# A helical minibinder against arylmalonate decarboxylase

A glutamate stood out at the binding site on arylmalonate decarboxylase from Alphaproteobacteria, a long, charged side chain on a helix face rich in alanines. The loops beside that helix carried both aliphatic and acidic residues.

Target sequence: MRSETLAAAQRAGLTDLEGMPRLGVLVPPANPTVEPELARLLLPAGKLYAARFPVMPDTTLDERNARYIDLYGPTLGQMAGLSLNAAVVGLTGPSYRLLPDGDRALSERLGTEAMKVATASHAIGCLLEALGVRRLALVSPYQKALTAQAVAYWEAAGHDVVQVVSLSETFRAYEMGTADVQRGLDGISGEAQAVVISGTGLLTLPAILAARQAGSVPVLSSNIACAWWLRRAAGVRVSAPVLEAVLPEVA

Starting binder: GSEEAYEGLSPDEKIGFDAFRAAVKDKAAKGLLDKDNAMRVLLRIYGLFRDFSEDQARRLYEYFVAS

Co-folded model of the target and the binder:
Amino acid sequence: MRSETLAAAQRAGLTDLEGMPRLGVLVPPANPTVEPELARLLLPAGKLYAARFPVMPDTTLDERNARYIDLYGPTLGQMAGLSLNAAVVGLTGPSYRLLPDGDRALSERLGTEAMKVATASHAIGCLLEALGVRRLALVSPYQKALTAQAVAYWEAAGHDVVQVVSLSETFRAYEMGTADVQRGLDGISGEAQAVVISGTGLLTLPAILAARQAGSVPVLSSNIACAWWLRRAAGVRVSAPVLEAVLPEVA
Amino acid sequence: GSEEAYEGLSPDEKIGFDAFRAAVKDKAAKGLLDKDNAMRVLLRIYGLFRDFSEDQARRLYEYFVAS
């Protein structure tokens, strides 16, 4: 009967959430993308829970990036009652000034034995290492100054940034869609072993899937890397079909 | 000289130079500094902002080495 109850639910298209790992993300208040993309990438391997950073009125992106790190601990604390198996910080910008070693140290300080934590940039770094990538191309929605910081971050991590494709002169990631990402990916022309799409705010998955089906090298969005990292940190063995479709190398 | 090259950068360009400087100092502290690679990275970062001559990029690198 209990097995029959679940079978009937499955026939109706209901994913069984019982026993599924609980995974967390910290979200910038206006980011419309990291939650839906991560949720899609993680199902049915994990349930996603989010906590939002506060709105910081009358600040520039650079000022907010300087402030976010101090908020990671308190914002994670909002989810303490969920007993999360792992969590990620759903933004990349604040990590770049720390460089990879500082970013890893921050990630380790935020975590516990019960709940490992990574920033999005650290998760990308782990995935690049797992794929054995030396040469990468960067697709960036950020202003030039932040893009420069990202280049420096990846070079300090031991990668050669052989190409940079800027999607916009100003930060407009939350307003961009599939066509914008496709244009950025079409601009890749080099000896890159992987493409990194910066930031968690771009809607990327259809463009990435199309590029992969057309034979591109691996394309890593921040959200793909976070999903991959969360599953590994939580010890999840259940298939994640969307993640596997966009990045079969790590299935 | 080389100080004038740095001081002539816009605020955003200085952020890029400072990011480059931090990354190269990190490699140097680990015994991993490669001067040819550092120059290539500097040129890549400044190519984001404007057309820099190799002489201008060289002056900025010299400022970094001197500092």

The glutamate, target Glu155, met both of the binder's contacting helices, 2 and 3. Each step made one mutation in the current lead and was compared with that lead. All structures were modelled, and every gain, loss or retention of binding was calculated rather than measured.

## Helix 2 and the alanine-rich face

Asp12Leu was predicted to impair binding severely. The binder's aspartate had rested against target Ala145, whereas the leucine variant could not be placed reliably on the target. Leucine would ordinarily suit an alanine neighbour, so that contact did not explain the loss, though the site may have needed a polar group. Asp12 was retained.

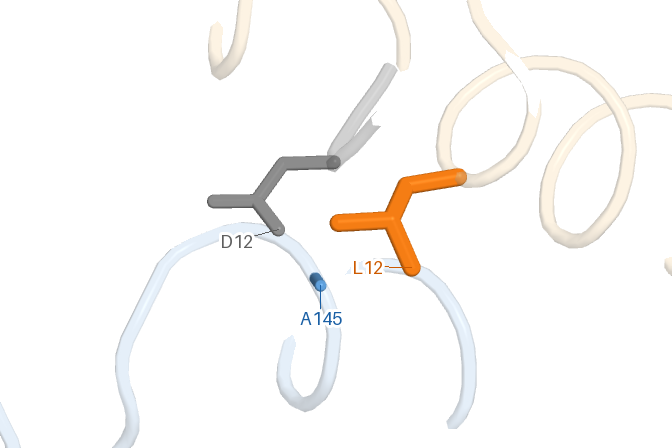
Asp12Leu beside target Ala145, with the old side chain in gray, the new one in orange and the target in blue. Here and below, any dashes link polar atoms that lie close in one sampled model; the text counts only contacts that most of the models share.

Ala23Leu ranked higher and became the current lead. The alanine had touched target Ala152, while the leucine reached further along the same helix to Glu155 and Ala156. A larger nonpolar side chain probably covered this surface better, since even a glutamate offers methylene groups for packing.

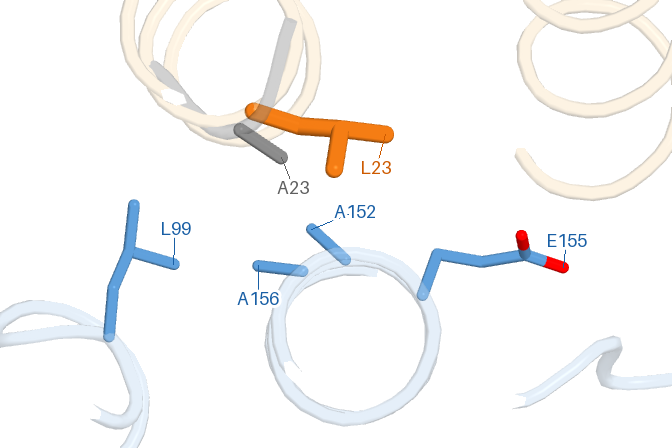
Ala23Leu with target Leu99, Ala152, Glu155 and Ala156.

Lys27Arg left the ranking essentially unchanged. Both side chains donated a hydrogen bond to the backbone of target Glu155, and arginine also formed a salt bridge with its carboxylate. The cost of taking these charges out of water may have offset their attraction. The lysine stayed.

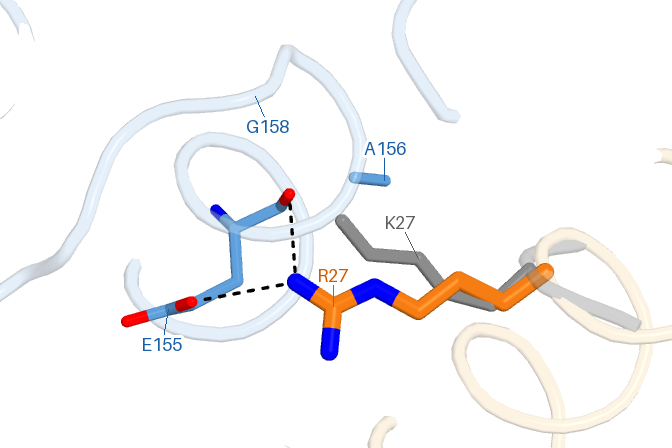
Lys27Arg with target Glu155, Ala156 and Gly158.

At the same position, Lys27Trp was strongly disfavored by the calculation and was dropped. Lysine had bonded to the backbone of target Glu155, but with tryptophan no dependable model of the complex emerged. Taken with the arginine result, this suggested that the end of the target helix accepted a flexible, cationic donor much more readily than a broad, rigid ring.

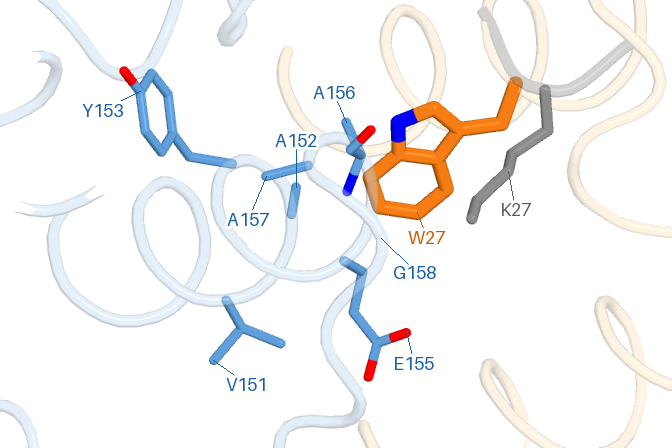
Lys27Trp laid onto the earlier design's pose, near target Ala152, Glu155, Ala156 and Gly158.

## In and behind the helical contact

Phe64Ala gave a better predicted binder and was carried forward. Neither side chain at this helix 4 position made lasting contact with the target, and the binder's Phe49 lost its packing against target Ala148. The contacts therefore did not account for the gain. Removing the ring may have changed how the binder's own helices settled together.

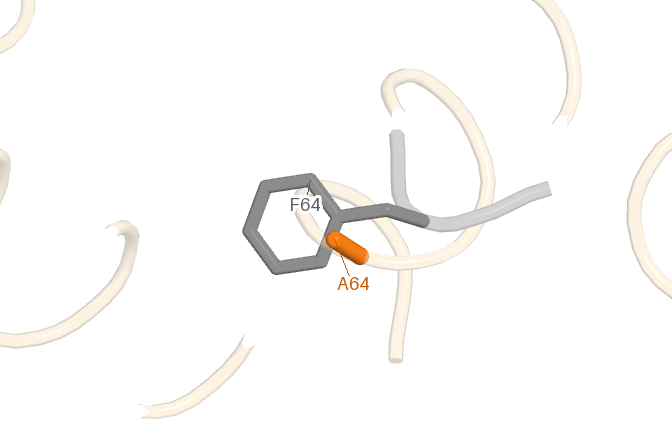
Phe64Ala in binder helix 4, with no target residue near enough to draw.

Ala19Gly ranked lower, and the alanine was kept. Its methyl group on helix 2 had lain against target Gln149, whereas glycine only grazed Ala152. Nearby, the binder's Ile15 exchanged packing on Gln149 for a backbone hydrogen bond to it, and its Ala22 and Leu23 gained contact with target Leu99 and Ala152, respectively. These adjustments apparently did not make up for the missing methyl group or for glycine's tendency to loosen a helix.

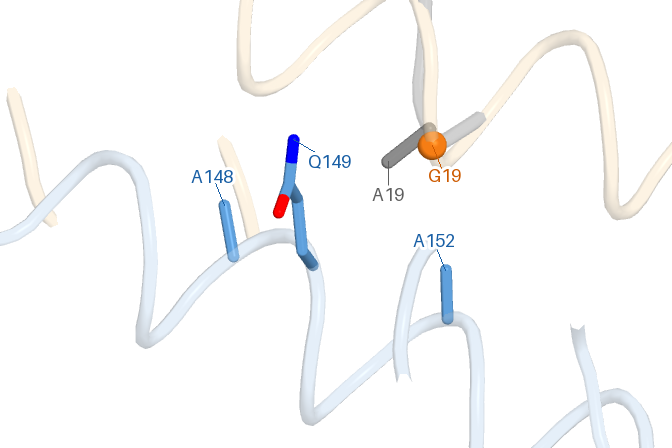
Ala19Gly with target Ala148, Gln149 and Ala152.

The calculation favored Tyr46Met, which joined the current lead. Neither residue at this helix 3 position held a steady contact with the target, but its neighbours shifted. The binder's Ile45 moved its packing from target Ala148 to Ala152, and its Phe49 regained Ala148. The effect was plausibly indirect, with the slimmer, flexible methionine letting helix 3 sit better against the alanines.

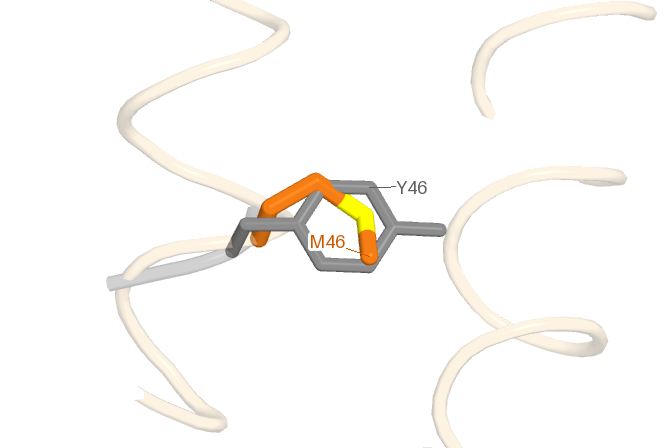
Tyr46Met in binder helix 3, with no target residue within drawing range.

## The strand and loops around the target helix

Leu48Tyr was computed to be unfavorable and was not kept. The leucine, on helix 3, had nestled among target Thr147, Ala148 and Val164 while its backbone hydrogen-bonded to Lys144. Tyrosine lay against Lys144, Thr147, Val164 and Ser166 and hydrogen-bonded to the serine, and the binder's Arg44 gained packing on target Val161. The Ala148 contact and the backbone bond were lost, however, which suggested that leucine's close fit mattered more than tyrosine's reach.

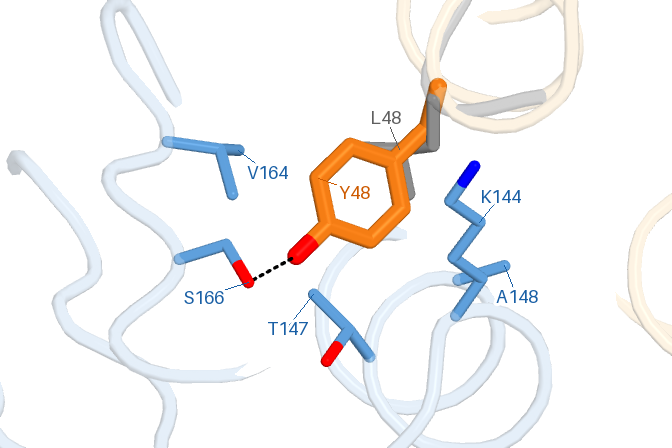
Leu48Tyr with target Lys144, Thr147, Ala148, Val164 and Ser166.

Asp26Met made no appreciable difference to predicted binding. The aspartate on helix 2 had touched target Leu99, close to the like charge of Asp101. Methionine removed that charge and leaned on target Ala156 instead, but the binder's Lys27 lost its bond to the Glu155 backbone. Gain and loss may have cancelled, and Asp26 remained.

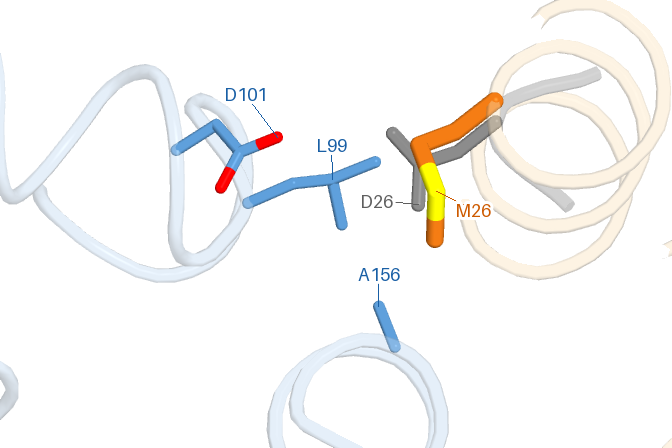
Asp26Met with target Leu99, Asp101 and Ala156.

One helical turn further on, Lys30His ranked level with the current lead and was set aside. Lysine's salt bridge to target Asp101 became a hydrogen bond from histidine. A polar partner seemed to serve this carboxylate about as well as a fully charged one.

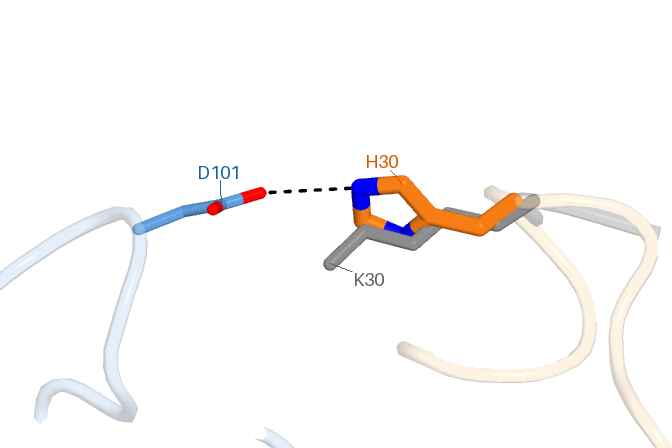
Lys30His with target Asp101.

## Inner and outer faces of helices 2 and 3

Leu43Arg was computed to be neutral. Neither leucine nor arginine at this helix 3 position engaged the target persistently, which probably explained why so large a change in chemistry was tolerated. The current lead kept its leucine.

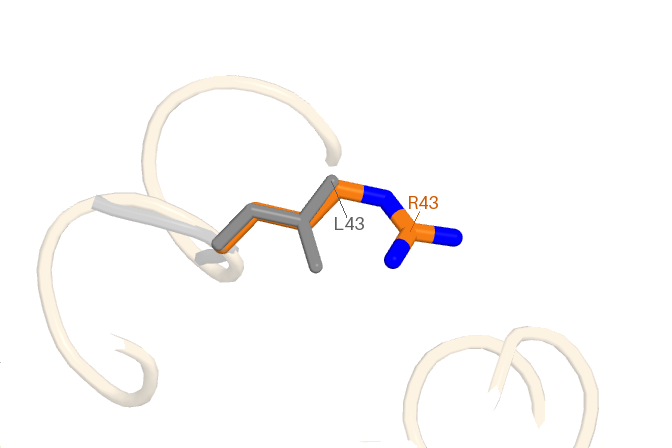
Leu43Arg in binder helix 3, with no target residue close enough to show.

Leu23Phe was neither favored nor disfavored, so Leu23 stayed. The ring covered the same target residues, Glu155 and Ala156, consistent with a preference for nonpolar bulk of either shape. Its extra size brought no net benefit, and the binder lost both the Lys27 bond to the Glu155 backbone and the packing of Arg44 against target Val162.

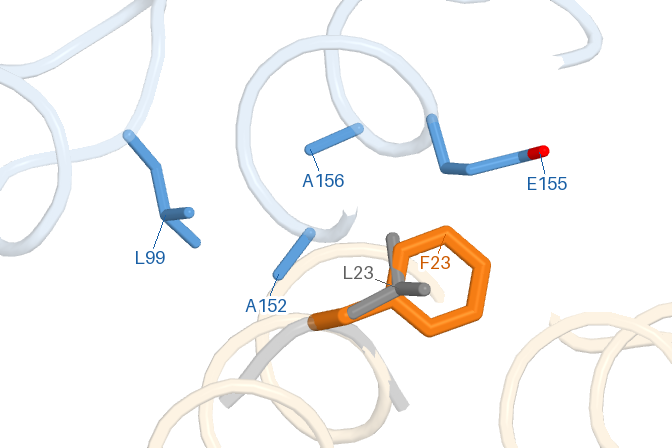
Leu23Phe with target Leu99, Ala152, Glu155 and Ala156.

Lys35Arg produced a comparable predicted binder and was not adopted. The mutation preserved a positive charge on helix 3, at a position where neither side chain had a regular partner on the target.

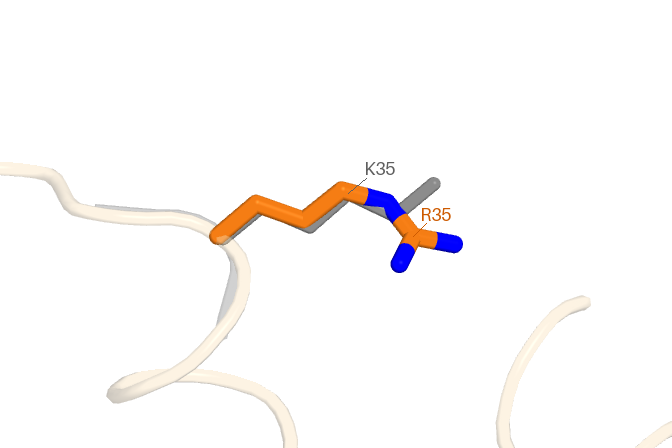
Lys35Arg in binder helix 3, with no target residue near enough to appear.

## The rim of the site

With Arg44Val, predicted binding held about steady. Arginine had hydrogen-bonded to the backbone of target Val161 and Val162 and rested against the latter. Valine packed against target Val151 instead, while the binder's Arg40 took up a bond to the Val161 backbone. That neighbour and the new nonpolar contact may together have compensated. Arg44 was retained.

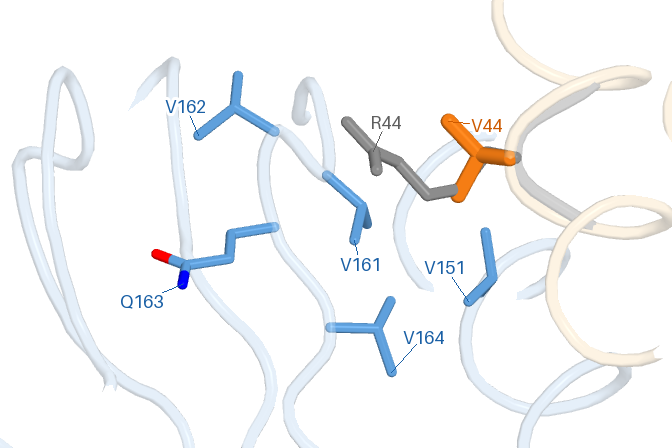
Arg44Val with target Val151, Val161, Val162, Gln163 and Val164.

Ala22Thr ranked about the same as the current lead and went no further. Alanine on helix 2 had only brushed target Leu99, and threonine packed against it more fully. The weaker helix propensity of a β-branched residue may have absorbed any benefit.

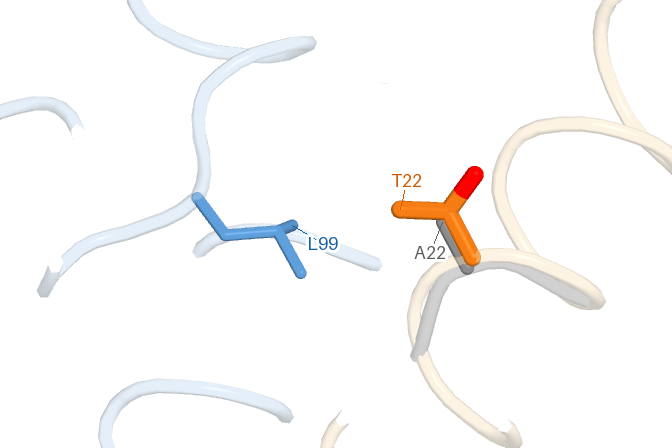
Ala22Thr with target Leu99.

Lys27Arg, now made in a lead carrying Ala23Leu/Tyr46Met/Phe64Ala, was again neutral in the calculation. As before, arginine preserved the hydrogen bond to the backbone of target Glu155 and added a salt bridge to its side chain. The ion pair gave no computed advantage in either background, and lysine remained.

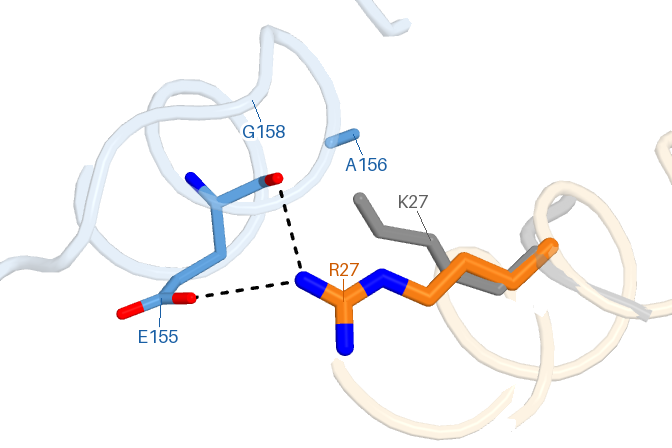
Lys27Arg in the later background, with target Glu155, Ala156 and Gly158.

Arg40His was predicted neither to improve nor to impair binding, and was not taken forward. Arginine had formed salt bridges from helix 3 to target Glu155 and Asp160, whereas histidine kept no stable contact. These ion pairs appeared to contribute little on balance, perhaps because water served the carboxylates equally well.

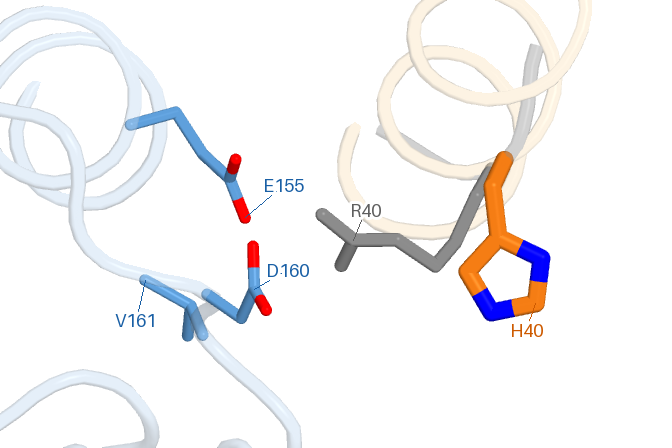
Arg40His with target Glu155, Asp160 and Val161.

## The interface as a whole

The best design of the series carried Ala23Leu/Tyr46Met/Phe64Ala. It ranked far higher than the starting binder, and its interface was predicted with confidence.

Final binder: GSEEAYEGLSPDEKIGFDAFRALVKDKAAKGLLDKDNAMRVLLRIMGLFRDFSEDQARRLYEYAVAS

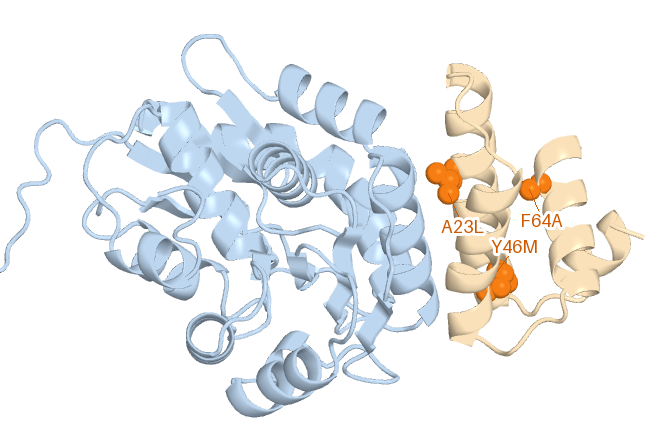
The final complex, with the target in pale blue, the binder in pale orange and the Ala23Leu/Tyr46Met/Phe64Ala side chains as orange spheres.

The predictions favored close nonpolar packing along the target helix from Lys144 to Ala156. On the binder, this meant alanine over glycine at position 19, leucine or phenylalanine at 23, and leucine over tyrosine at 48. Its Ile15, Val41, Ile45 and Phe49 completed the modelled surface but were not varied. Away from direct contact, methionine at 46 and alanine at 64 were preferred to the original aromatic residues.

Among the binder's polar positions, the calculation favored aspartate over leucine at 12, and lysine or arginine at 27 to meet the backbone of target Glu155. Positions 22, 26, 30, 40 and 44 each tolerated the alternative tried, and adding or removing salt bridges changed little. The mutations to avoid, by these predictions, were above all Asp12Leu and Lys27Trp, followed by Ala19Gly and Leu48Tyr.